Mutating an antibody against a YlzJ-like protein

The target is a small YlzJ-like protein from Paenibacillaceae, possibly one domain of it, and the binder is an antibody Fv with a heavy and a light chain.

Target sequence: MIFKKGDKRLLTSPLTIRSSYSIGTIPAGEIIEIQQVNESNRQVLVDNVWMHQSRIYECSIPVEED

Starting antibody: VH: QVQLQESGPGLVKPSETLSLTCTVSGGSITARFDLWGWIRQPPGKGLEWIGSIFVSGRALYNPSLKSRVTISVDTSKNQFSLKMNSMTAADTAVYYCARLLNDLLSPPSELSESQFEYWGQGTLVTVSS VL: QSALTQPPSVSGAPGQRVAISCTGSSANFGAGNSLHWYQQLPRTAPKLLIYGSSKRPSGVPDRFSGSQSGTSASLVITGLQPEDEADYFCQSFDSSLRAFVFGTGTKVTVL

This is the structural model for those sequences.
């Protein structure tokens, strides 16, 4: 796992989900937080949607604390 | 516990506009992928999805209703709303608000508590002169 | 708006197995994990019973199970209990309409 619960990421490109019933996008420049981690399938929960951690890694950089 | 409650008039005259508000408590309209929806059910009949909205303000509508429906969100009040123009007797129904499941293909075997669906208890809207 | 087709009613005695079909088209059955089932007890709001064709939310008894094949899905209730008397709806996303669609509904009666 690259991420842990509570990690904050600054998006450098849009984060788009596509499901069988909806599509959603978080624009570049927004901050996301890793809500939960599932190590068995390498997924992270972001804005209540599970996705593979690579999707976050590829479009984001760490947020500097304080 | 997230709870949703519909509010608005129970009686609407033909040709007038329905305006309903859903108030969310025990949680916040903040997660950017959550879908906040309106669904209706005529008495004794099936369910019809009206539309849904993201916190961004982007809305999805049932194509059969889209010309007369507007859904909006007000994060400062933790509410989302439905307006439906040109009401007729055929629009008499119980109207529900809900936070609907929005998930990617192949999710984990169990939903996270933050993903649970919640429905309001529904409000009957009668269209009558 | 085309609805998913369900039988209007099914019935069974306590302890029996009942099955509810849900049929539609390829447009209704999208990417395969979009099919949900809802239970609606009398005079209450619908409640999510099965998601992604076969998965149970926390708190749903394992006597409820779902499956999907092609443009058909099934909800099975084993060990039928009096509290299972309700209306049951399938729901999918129709990719050609870009709309959520519900099935016609099935009333389950416990004899």
């Amino acid at each position: 796992m690259i991420f842990k619960k509570g990690d904050k990421r600054l998006l450098t490109s849009p984060l788009t989900i596509r499901s069988s019933y909806s599509i959603g996008t978080i624009p570049a420049g927004e901050i996301i937080e890793i809500q939960q981690v599932n190590e068995s399938n390498r997924q992270v929960l972001v804005d209540n949607v599970w996705m593979h951690q690579s999707r976050i890694y590829e479009c984001s950089i760490p947020v500097e604390e304080d | 516990q997230v709870q949703l409650q519909e509010s608005g008039p129970g009686l609407v005259k033909p040709s007038e506009t329905l305006s309903l508000t859903c108030t969310v408590s025990g949680g916040s309209i903040t997660a950017r992928f959550d879908l906040w929806g309106w669904i209706r059910q005529p008495p004794g009949k099936g369910l019809e999805w009206i539309g849904s909205i993201f916190v961004s303000g982007r809305a999805l509508y049932n194509p059969s209703l889209k010309s007369r429906v507007t859904i909006s969100v007000d994060t400062s009040k933790n509410q989302f709303s439905l307006k439906m123009n040109s009401m007729t007797a055929a629009d008499t129904a119980v109207y529900y608000c809900a936070r609907l499941l929005n998930d990617l293909l192949s999710p984990p075997s169990e939903l996270s508590e933050s993903q649970f669906e919640y429905w309001g208890q529904g409000t009957l809207v009668t269209v009558s002169s | 708006q085309s609805a998913l087709t369900q039988p209007p009613s099914v019935s069974g005695a306590p302890g029996q197995r009942v099955a509810i079909s849900c049929t539609g088209s390829s447009a209704n059955f999208g990417a395969g994990n979009s099919l949900h089932w809802y239970q609606q007890l009398p005079r209450t709001a619908p409640k999510l019973l099965i998601y992604g064709s076969s998965k149970r939310p926390s708190g749903v008894p394992d006597r409820f199970s779902g499956s999907q094949s092609g443009t058909s899905a099934s909800l099975v209730i084993t060990g039928l209990q009096p509290e299972d008397e309700a209306d049951y709806f399938c729901q999918s996303f129709d990719s050609s309409l870009r709309a959520f669609v519900f099935g016609t509904g099935t009333k389950v009666t416990v004899l």

Residues are numbered sequentially along each chain, without an antibody numbering scheme. The site on the target combines hydrophobic strand residues, including I17, I26, L45, V49 and W50, with a loop from S19 to S22 and another holding D47 and N48. All structures and binding changes here are computed, and none has been checked by experiment.

Each mutant is built on and compared with the reference, the best design so far, which begins as the starting antibody.

What does heavy L35F do in CDR-H1? Result: The mutant is predicted to bind far worse. The leucine only grazes target Y21, and with phenylalanine the model cannot place the antibody reliably. So light a contact explains little, though the ring may crowd its neighbours.

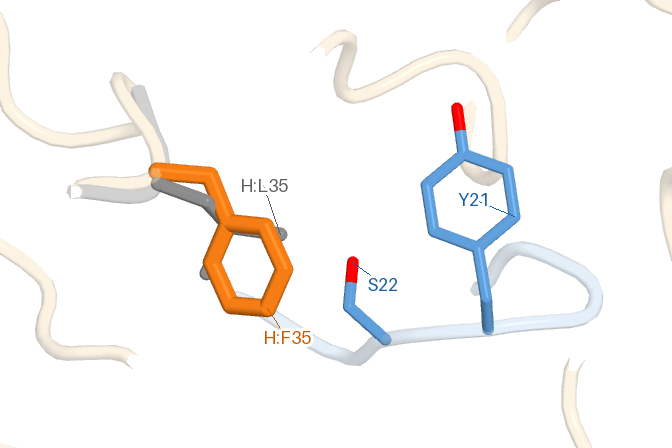
Heavy L35F laid onto the reference pose near target Y21 and S22, with the old side chain gray, the new one orange and target residues blue. Dashes in these pictures mark polar contacts in a single prediction; the description keeps to bonds found in a majority of the models.

How does heavy P108T fare in CDR-H3? Result: Computed binding drops sharply. The proline lies against target W50, while the threonine mutant has no dependable binding mode. Proline both offers a nonpolar ring and restricts the backbone, and either loss could matter.

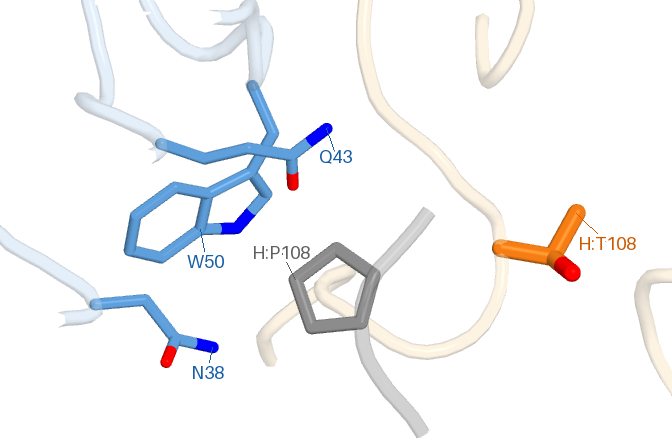
Heavy P108T on the reference pose, with target N38, Q43 and W50.

What about leucine at that position, heavy P108L? Result: It comes out far behind in the prediction. Leucine could in principle replace proline's nonpolar contact with target W50, yet no convincing complex emerges. Since polar and hydrophobic replacements both lose, proline's shape or rigidity is probably what counts.

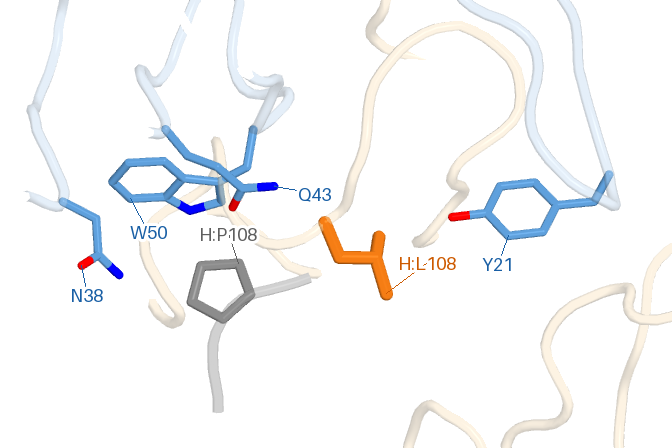
Heavy P108L on the reference pose, with target Y21, N38, Q43 and W50.

What happens with heavy L104Y, also in CDR-H3? Result: The mutant is predicted to bind better and becomes the reference. Leucine rests on target I17 and V49, and tyrosine keeps these contacts while reaching target R18 and S19. Its broad ring and polar tip seem suited to a hydrophobic patch with a polar rim.

Nearby hydrogen bonds shift too. Heavy N102 gains one to the target N48 backbone and heavy D103 to target S20, heavy S112 switches from target Q36 to W50, and heavy S114 loses its bonds to target N48.

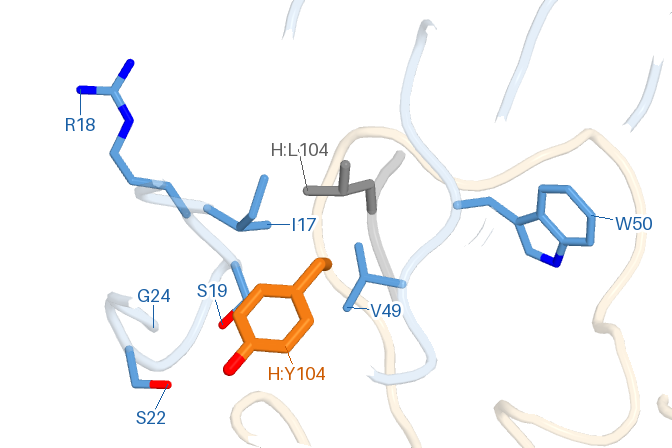
Heavy L104Y among target I17, R18, S19, S22, G24, V49 and W50.

What is the effect of heavy A31S in CDR-H1? Result: It is predicted to impair binding severely. Alanine's methyl group sits against target D47 and N48, and with serine the antibody's placement becomes uncertain. Even beside polar residues, a hydroxyl can be costly if it sheds water without finding a partner.

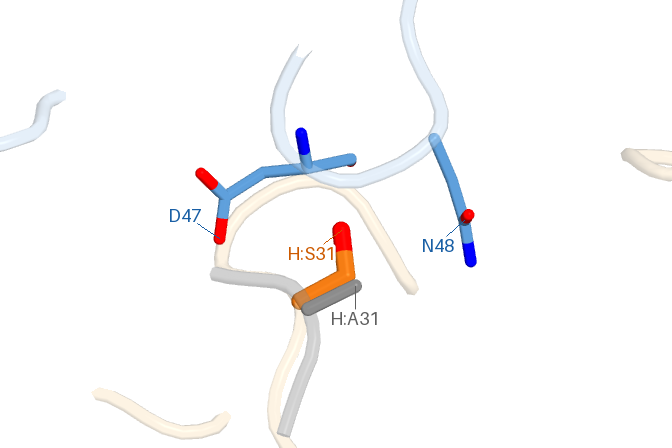
Heavy A31S on the reference pose, beside target D47 and N48.

How does heavy D103G affect CDR-H3? Result: Computed binding goes down a long way. The aspartate hydrogen-bonds to target S20 and leans on Y21, whereas the mutant yields no trustworthy complex. Glycine removes the side chain and may also leave the loop too flexible.

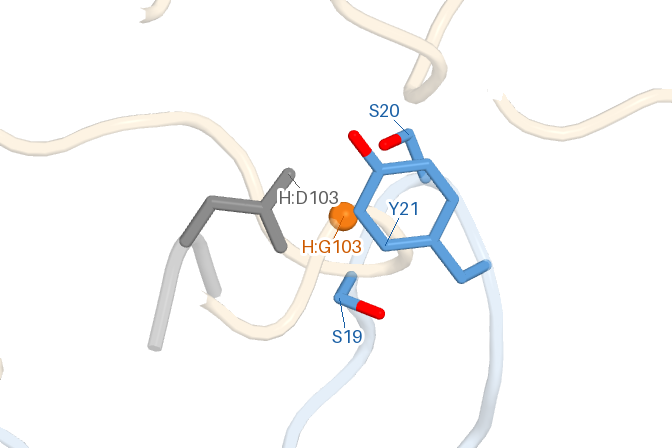
Heavy D103G on the reference pose, with target S19, S20 and Y21.

What does light F93W do in CDR-L3? Result: It comes out ahead in the prediction and is the new reference, carrying heavy L104Y with it. Phenylalanine contacts target Y21 in the preceding design. Tryptophan covers both target S20 and Y21 and hydrogen-bonds to the S20 backbone, so the gain plausibly comes from a larger ring with an NH donor.

The heavy chain adjusts as well. Its R58 gains a hydrogen bond to target S22, its N102 trades target N48 for Y21, its D103 loses the bond to target S20, and its S112 returns from target W50 to Q36.

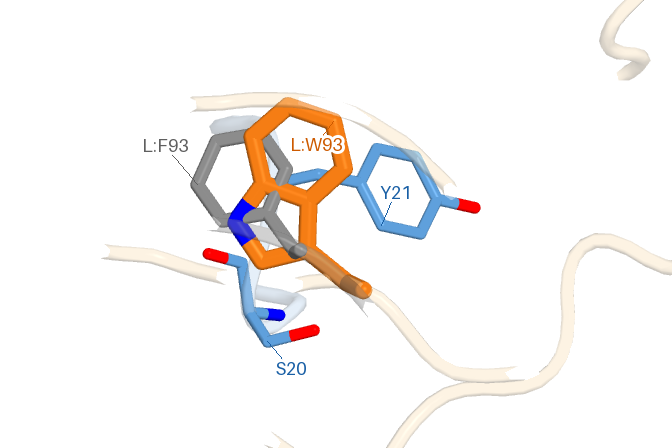
Light F93W next to target S20 and Y21.

Where does heavy Q115M in CDR-H3 lead? Result: The mutant is predicted to bind much worse. Glutamine nestles against target L45 and N48, hydrogen-bonding to the N48 backbone and to W50. Methionine has a similar reach but lacks the amide, which may be why the model finds no secure fit.

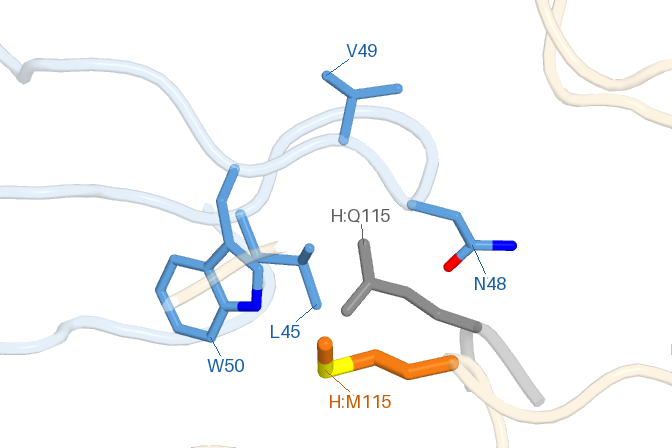
Heavy Q115M on the reference pose, with target L45, N48, V49 and W50.

And heavy F54Y in CDR-H2? Result: Computed binding falls steeply. The phenylalanine just brushes target S22, yet adding a hydroxyl leaves the docking in doubt. The contacts do not account for a loss this large.

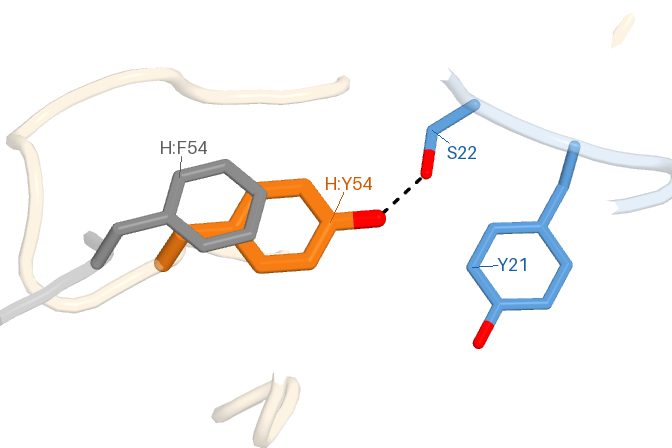
Heavy F54Y near target Y21 and S22.

How does heavy A31N compare in CDR-H1? Result: It lands far behind in the prediction. Alanine's contact with target D47 and N48 gives way to an unresolved complex. Together with serine, this suggests a tight spot that disfavors added size, polarity or both.

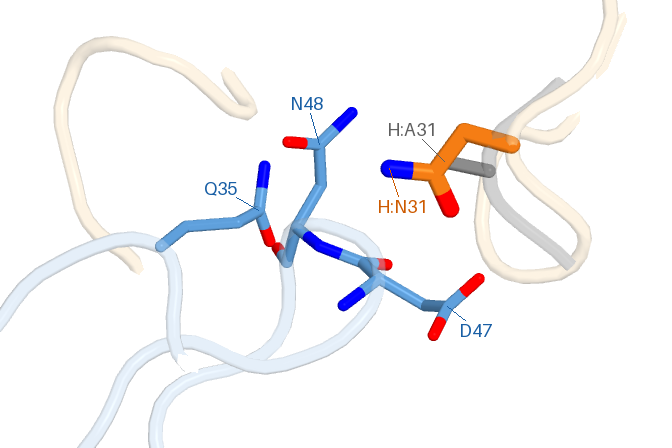
Heavy A31N on the reference pose, with target Q35, D47 and N48.

What comes of heavy S112D in CDR-H3? Result: The mutation is predicted to impair binding greatly. Serine hydrogen-bonds to target Q36, and the aspartate mutant cannot be positioned with confidence. A carboxylate is larger and harder to strip of water, and it cannot donate a hydrogen bond as the hydroxyl can.

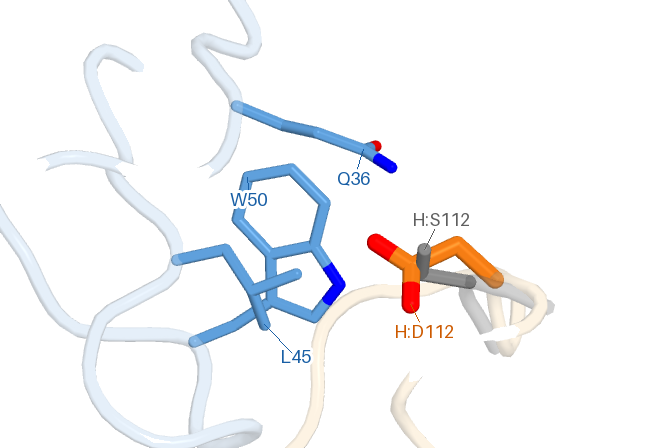
Heavy S112D on the reference pose, with target Q36, L45 and W50.

What does heavy L35F do in the current reference? Result: Once again, the mutant is predicted to bind far worse. The CDR-H1 leucine now sits properly against target Y21, but phenylalanine still gives no credible complex. Losing in both backgrounds suggests that the ring fits this position poorly.

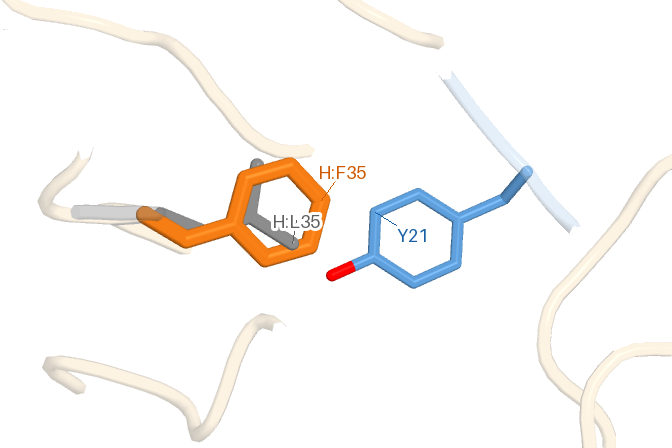
Heavy L35F on the reference pose, beside target Y21.

How does a positive charge, heavy S112K, fare in CDR-H3? Result: Computed binding goes down heavily. Lysine replaces the serine that bonds to target Q36, and the model settles on no reliable arrangement. With both charges disfavored, the trouble may be size or the burial of any charge.

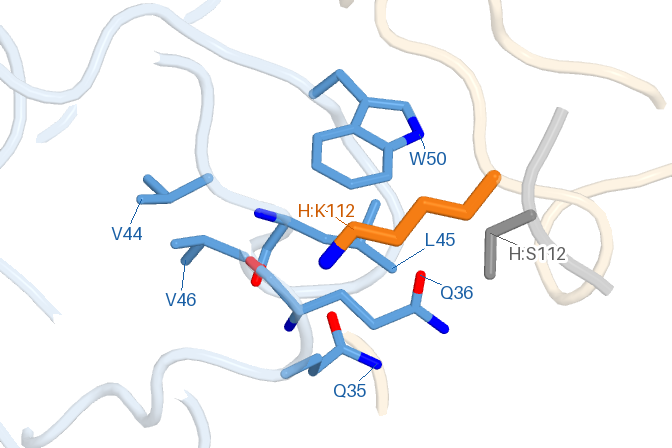
Heavy S112K on the reference pose, with target Q35, Q36, V44, L45, V46 and W50.

What about an aromatic ring there, heavy S112Y? Result: This mutant trails by a wide margin in the prediction. Tyrosine lies against target Q36 and L45 but gives up serine's hydrogen bond to Q36. Light W93 also loses its bond to the target S20 backbone, while light N33 goes from packing against S20 to hydrogen-bonding with it. All three replacements for heavy S112 are larger, so a small hydroxyl side chain seems to fit best.

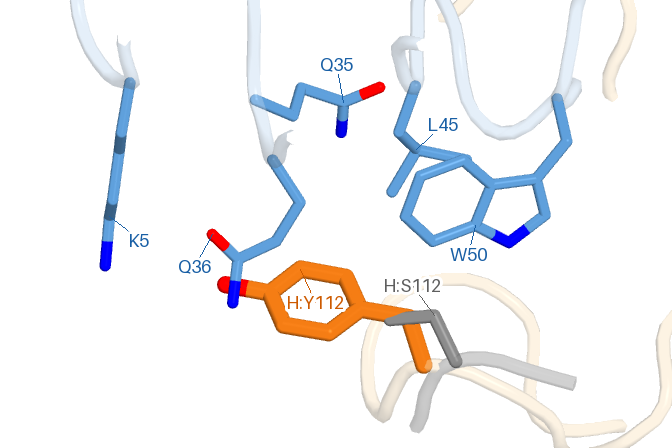
Heavy S112Y with target K5, Q35, Q36, L45 and W50.

What follows from heavy S109E in CDR-H3? Result: It is predicted to bind much worse. Serine only skims target Q43 and W50, and glutamate makes no lasting contact with the target. Heavy R32 loses its hydrogen bond to the target I31 backbone, although heavy D103 and light N33 gain bonds to target S20, and D103 packs against target Y21. These mixed changes do not clearly explain the drop.

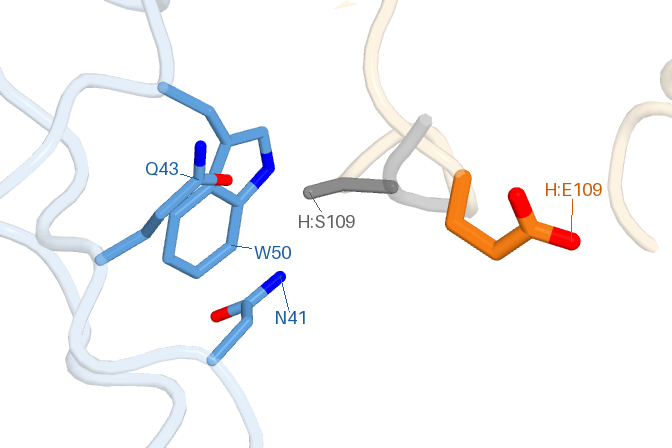
Heavy S109E with target N41, Q43 and W50.

The best design overall combines heavy L104Y with light F93W. It is predicted to bind far better than the starting antibody, with a confidently modelled interface.

Final antibody: VH: QVQLQESGPGLVKPSETLSLTCTVSGGSITARFDLWGWIRQPPGKGLEWIGSIFVSGRALYNPSLKSRVTISVDTSKNQFSLKMNSMTAADTAVYYCARLLNDYLSPPSELSESQFEYWGQGTLVTVSS VL: QSALTQPPSVSGAPGQRVAISCTGSSANFGAGNSLHWYQQLPRTAPKLLIYGSSKRPSGVPDRFSGSQSGTSASLVITGLQPEDEADYFCQSWDSSLRAFVFGTGTKVTVL

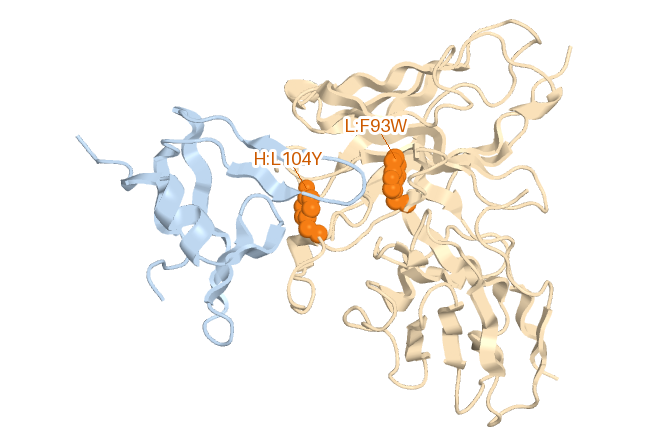
The whole final complex, with the target pale blue, the antibody pale orange and the changed side chains as orange spheres.

For this target, the predictions favor large aromatics at two positions: tyrosine at heavy 104, spanning target I17, R18, S19 and V49, and tryptophan at light 93, covering target S20 and Y21 and bonding to the S20 backbone. Heavy L35, heavy L60 and light F100 complete the hydrophobic surround of target Y21.

On the D47 and N48 side of the target, the predictions favor a small alanine at heavy 31, a glutamine amide at heavy 115 and a serine at heavy 112 facing target Q36. Heavy R32 forms salt bridges with target E30 and D47, heavy F33 covers the strands around target I17, I26 and V49, and heavy D34 and S114 hydrogen-bond to target N48, though none of these was mutated.

The changes to avoid, as modelled, are polar replacements at heavy 31, bulk or charge at heavy 112, and loss of the heavy Q115 amide, the heavy D103 side chain or the heavy P108 ring. Light contact is no sign that a position is free to change: the predictions also count strongly against heavy L35F, F54Y and S109E.